The target is Protein C10 from Lygus hesperus.

Target sequence: MMSDPSIFTPETARAALNAILEALEQEDNAVKINEAKVGAGNDMLKVMQYVFPLIVQVEMDVIKKFGFTDTREGIIQFTQLIVSLEKEDDIVADLHSQVRGYYLPPVTISNDMGL

Starting nanobody, numbered sequentially along the chain: QVQLVETGGGLVQPGGSLKLSCAASGSSSIIAIVGWYRQAPGKQRELVATMFGLSLAKSEDSVKGRFTISRDNAKNTVYLQMNSLKPEDTAVYYCNANLWGDIGRDYWGQGTQVTVSS

All structures and binding changes described here come from computation, and none has been observed experimentally.

## Mutant 1

I33F+I103L is predicted to diminish binding sharply. In the parent sequence, CDR1's I33 rests against target F52 and CDR3's I103 against target T79. Both replacements stay hydrophobic but change shape, which may matter here, although the mutant cannot be placed reliably enough to tell.

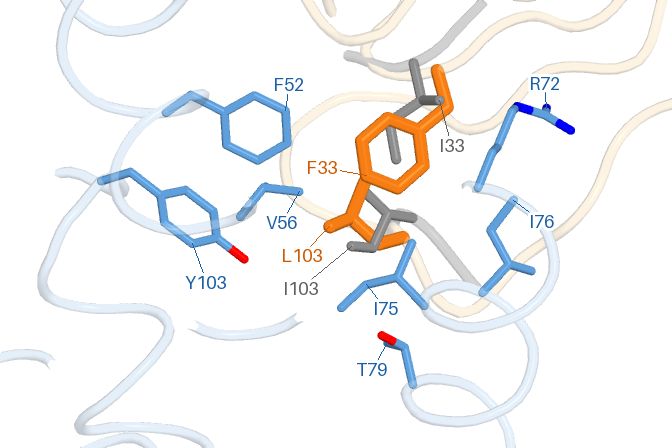
I33F+I103L near target F52, I76 and T79, with old side chains in gray, new ones in orange and target residues in blue. Only one of the repeated predictions is pictured each time, with dashes for its possible hydrogen bonds; the text counts only contacts that most of the models share.

## Mutant 2

L54F+G101A is predicted to be helpful, and becomes the parent sequence. In CDR2, F54 keeps the leucine's contacts with target L45, M48 and Q49, including the backbone hydrogen bond to M48. Its broader ring plausibly covers this largely nonpolar helical surface better. CDR3 position 101 only grazes the target before and after, while neighboring W100 trades target V47, F52 and Y103 for P105. Neither replacement can be credited alone.

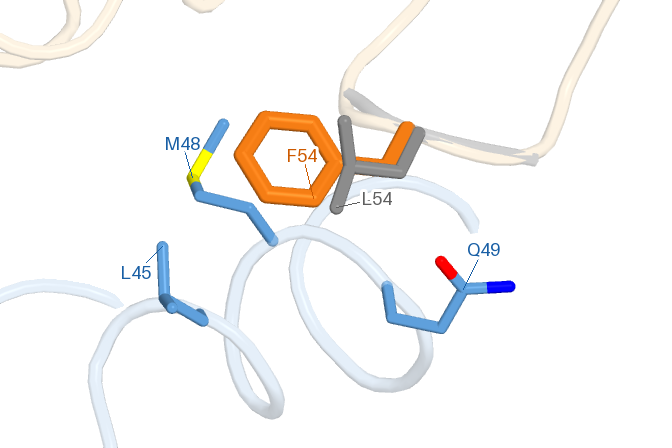
L54F beside target L45, M48 and Q49.

## Mutant 3

For I30F+I103V, the prediction is a large loss of binding. The parent's I30, in CDR1, lies against target M44 and M48, and its I103 now meets target F52 and Y103. A ring could crowd the methionines, or the shorter valine could lose reach, but no dependable binding mode emerges to settle it.

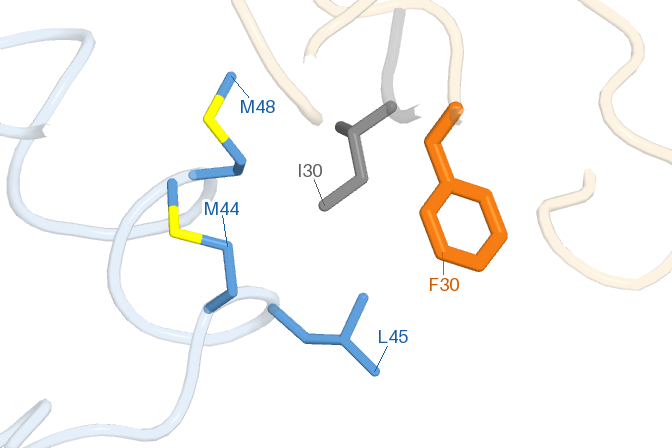
I30F by target M44, L45 and M48, with the mutant overlaid on the parent's pose.

## Mutant 4

S55M+N98Q is predicted to be very harmful. CDR2's S55 hydrogen-bonds to the backbone of target Q49, while CDR3's N98 hydrogen-bonds to target R72 and touches I76. Methionine lacks the hydroxyl and glutamine moves the amide outward, so both bonds may suffer, though the mutant's position is uncertain.

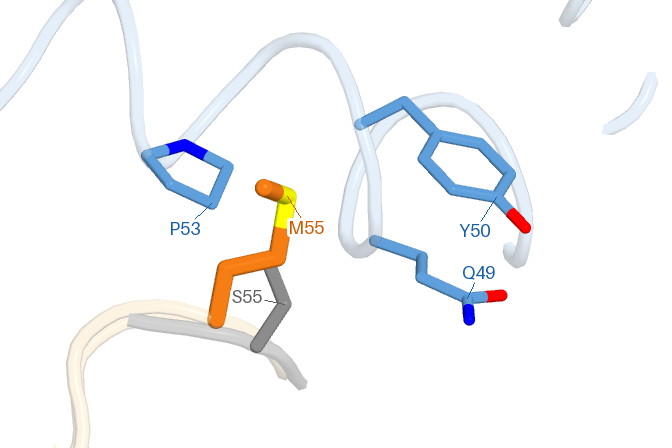
S55M near target Q49, Y50 and P53.

## Mutant 5

Predicted binding drops steeply with F54Y+S55F, and no reliable complex is obtained. Tyrosine adds a polar group to the binder ring that sits on target L45, M48 and Q49. Phenylalanine at 55 cannot make the serine's hydrogen bond to the Q49 backbone. Either change could be responsible.

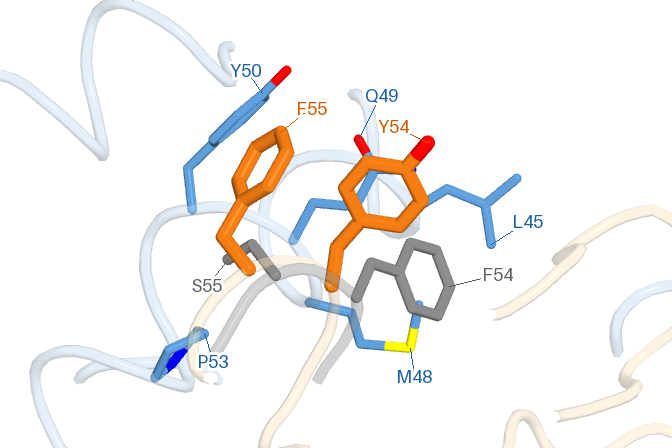
F54Y+S55F alongside target L45, M48, Q49, Y50 and P53.

## Mutant 6

N98V+G104R, both in CDR3, is predicted to diminish binding greatly. V98 gives up the hydrogen bond to target R72 and only brushes I76. R104 reaches target V83 but loses the glycine's backbone hydrogen bond to Q80. CDR2's L56 and nearby K58 also let go of target P53 and Q57. New contacts between binder N96 and R72 apparently do not compensate.

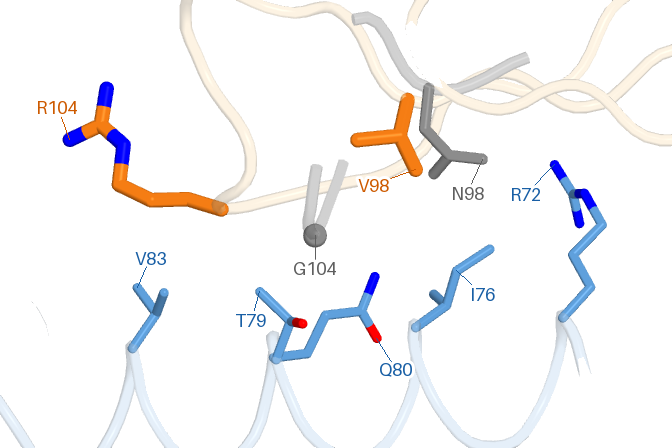
N98V+G104R near target R72, I76, Q80 and V83.

## Mutant 7

G104L alone is predicted to boost binding, and is carried forward. The glycine's backbone hydrogen bond to target Q80 gives way to a leucine nestled against I76, T79 and Q80. Covering this helical surface with a nonpolar side chain appears to be worth more than that bond. Binder W100 also regains target F52 and Y103, although CDR1 loses contacts with target M44 and F52.

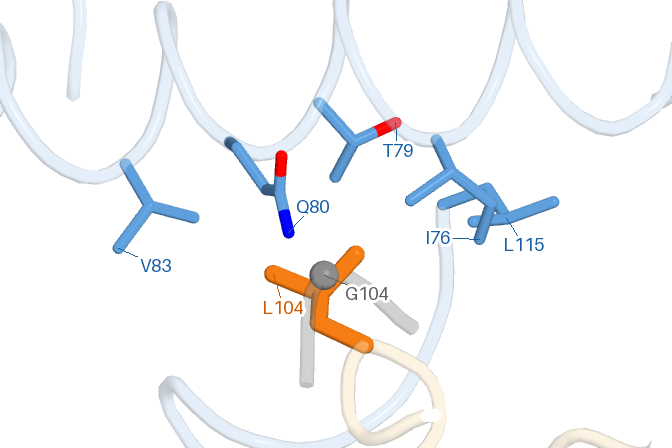
G104L against target I76, T79, Q80 and V83.

## Mutant 8

L56Y+I103T is predicted to do considerable harm. Binder L56 lies across target P53 and Q57. Binder I103 now touches target F52, G114 and L115, with a backbone hydrogen bond to D112. Both replacements add hydroxyls where aliphatic side chains made contact, a possible mismatch that the mutant's unreliable pose cannot confirm.

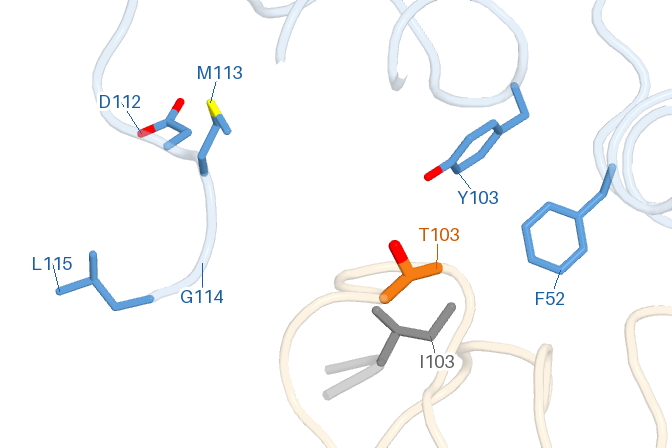
I103T among target F52, Y103 and residues D112 to L115.

## Mutant 9

On its own, S29L is predicted to diminish binding severely. This CDR1 serine has no consistent contact with the target, and the mutant has no trustworthy placement, so contacts do not explain the result. An effect on loop shape is one possibility.

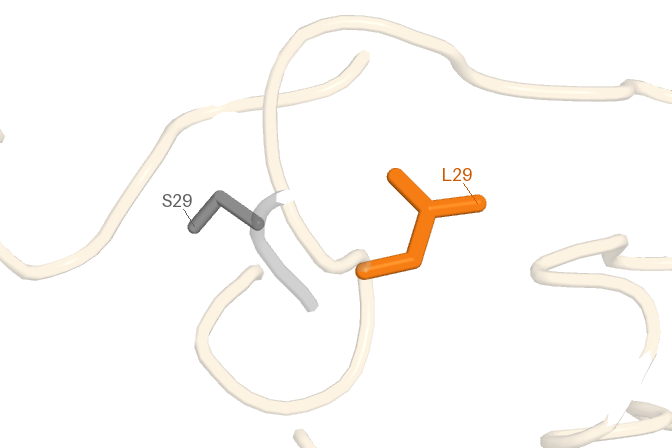
S29L with the mutant overlaid on the parent's pose and no target residue close enough to show.

## Mutant 10

A large fall in binding is predicted for S55T+L56I, whose placement is uncertain. Threonine keeps the hydroxyl that serine offers to the backbone of target Q49, and isoleucine is as nonpolar as the leucine on target P53 and Q57. Both branch next to the backbone, however, which may suit this stretch of CDR2 poorly.

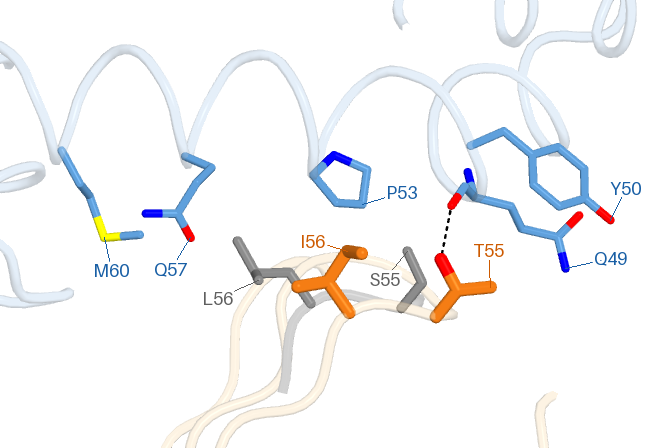
S55T+L56I near target Q49, P53 and Q57.

## Mutant 11

V34T+W100V is predicted to boost binding, and the pair joins the parent sequence. CDR1 position 34 has no lasting target contact in either form. W100 spanned target M44, M48, F52, Y103, L104 and M113, whereas V100 keeps only Y103 and L104. Meanwhile binder A32 regains target F52, and Y37 and T50 engage target R72. The smaller side chain may let the nanobody seat better, but T34 could also contribute.

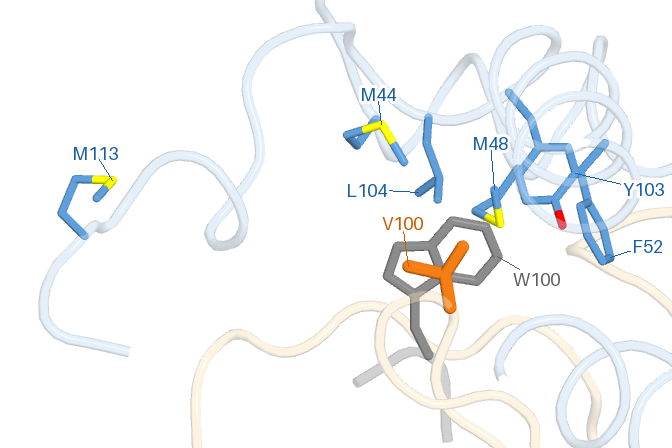
W100V near target M44, M48, F52, Y103 and L104.

## Mutant 12

T50D+G53V, both in CDR2, is predicted to be strongly harmful. T50 leans on target R72, and G53 skims target M48 and F52. Aspartate might seem a natural partner for arginine, but binder D106 already supplies one, and valine may not fit in the glycine's space. With no credible pose, both ideas remain conjecture.

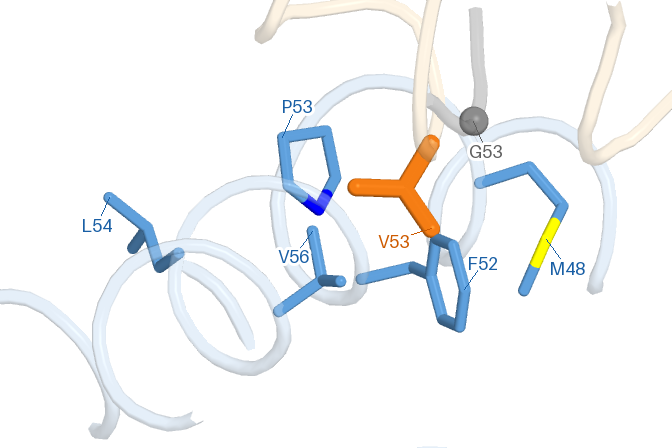
G53V by target M48, F52 and P53, with the mutant overlaid on the parent's pose.

## Mutant 13

V100L+A101S is predicted to be harmless but no real help, so the parent sequence stays. Binder L100 keeps target L104, swaps Y103 for M48 and adds a backbone hydrogen bond to G114. S101 lightly meets target D112 and M113, where alanine had no steady partner. Binder D102 also approaches target D112, and repulsion between them may offset any gain.

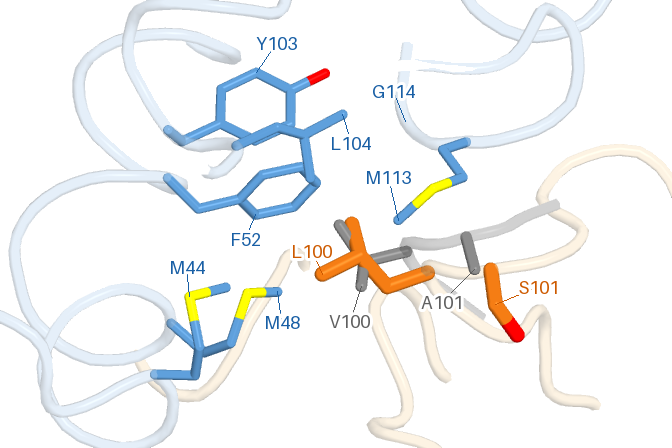
V100L+A101S near target M48, Y103, L104, M113 and G114.

## Mutant 14

F54I+L56Y is predicted to diminish binding drastically. Binder residue 54 leaves target L45, M48 and Q49, loses its backbone hydrogen bond and lands on target P53, L54 and Q57. Y56 moves from P53 and Q57 to faint contact with target loop residues D70 and T71. Framework N73 loses its hydrogen bond to target Q49 too, suggesting that this whole side of the nanobody has slipped.

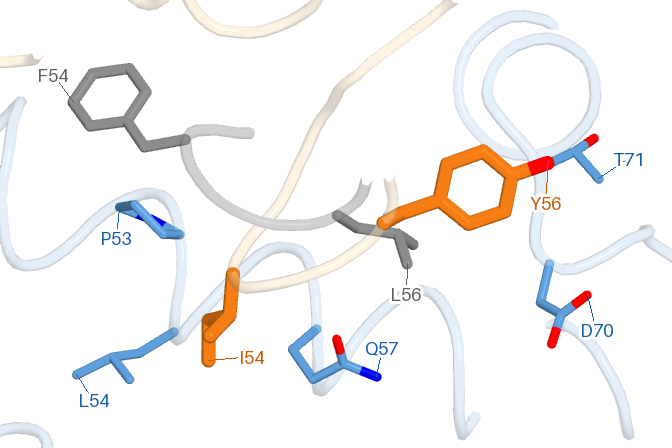
F54I+L56Y near target P53, L54, Q57, D70 and T71, with the parent overlaid on the mutant's pose.

## Mutant 15

With F54D+L104F, predicted binding is far weaker. Binder F104 touches the same target residues as the leucine: I76, T79, Q80 and V83. D54 abandons target L45 and M48, shifting its backbone hydrogen bond to Q49, and binder S55 loses its own bond there. A charge beside this nonpolar patch is the likelier cause, though it is not tested alone.

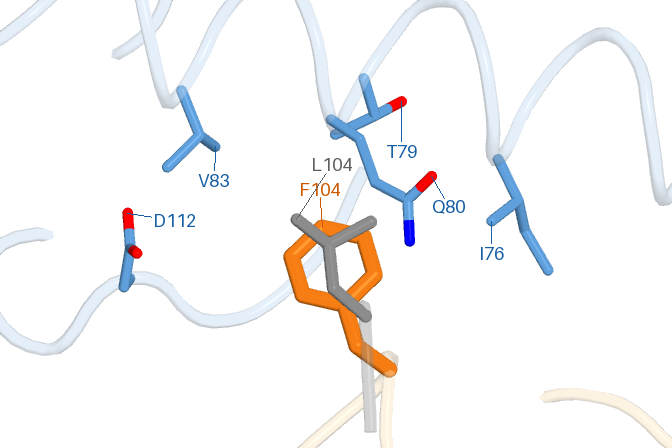
L104F against target I76, T79, Q80 and V83.

## Mutant 16

I31S+F54L is predicted to be harmful, though less so than the other losses. CDR1 position 31 only glances off target M48 either way, and the restored L54 retains the contacts with target L45, M48 and Q49. Binder T50, N73 and L104 lose target R72, Q49 and I76, respectively. The result is consistent with a preference for phenylalanine at 54, but I31S may share the cost.

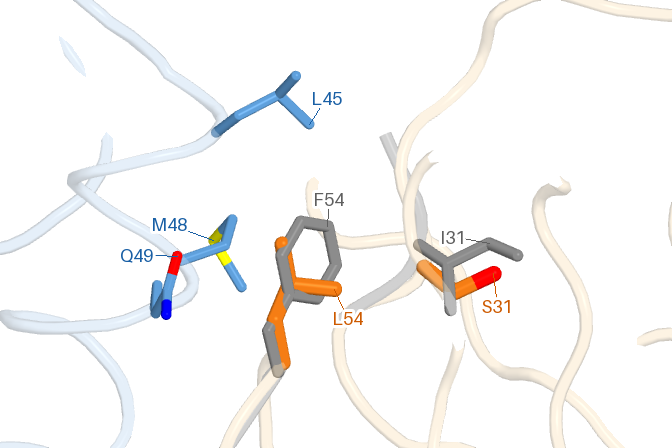
I31S+F54L near target L45, M48 and Q49.

## What the predictions favor

The best design is mutant 11, which carries V34T+L54F+W100V+G101A+G104L. It has a confidently modelled interface and is predicted to bind far better than the starting nanobody.

Final sequence: QVQLVETGGGLVQPGGSLKLSCAASGSSSIIAITGWYRQAPGKQRELVATMFGFSLAKSEDSVKGRFTISRDNAKNTVYLQMNSLKPEDTAVYYCNANLVADILRDYWGQGTQVTVSS

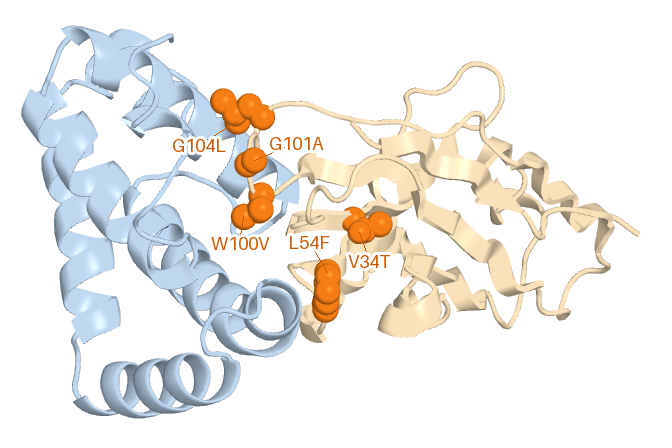
The final complex, with the target in pale blue, the binder in pale orange and side chains that differ from the start as orange spheres.

The predictions favor nonpolar cover on two helical patches: binder F54 on target L45, M48 and Q49, and binder L104 on target I76, T79, Q80 and V83. The leucine is the only gain isolated by a single replacement. At binder position 100, a modest aliphatic side chain near target L104 appears sufficient.

Between these patches, target R72 takes polar partners: hydrogen bonds from binder Y37, N96 and N98, and a salt bridge from D106. Binder F52 adds aromatic contact with target V56, M60 and R72. Small, polar S55 bonds to the backbone of target Q49, and L56 covers target P53 and Q57.

The predictions disfavor leucine at binder position 29. Every mutant that alters S55, L56, N98 or I103 also fares much worse, as do those with aspartate at 50 or 54 or a ring at 30 or 33. Those replacements all come in pairs, so they are grounds for caution rather than individual verdicts.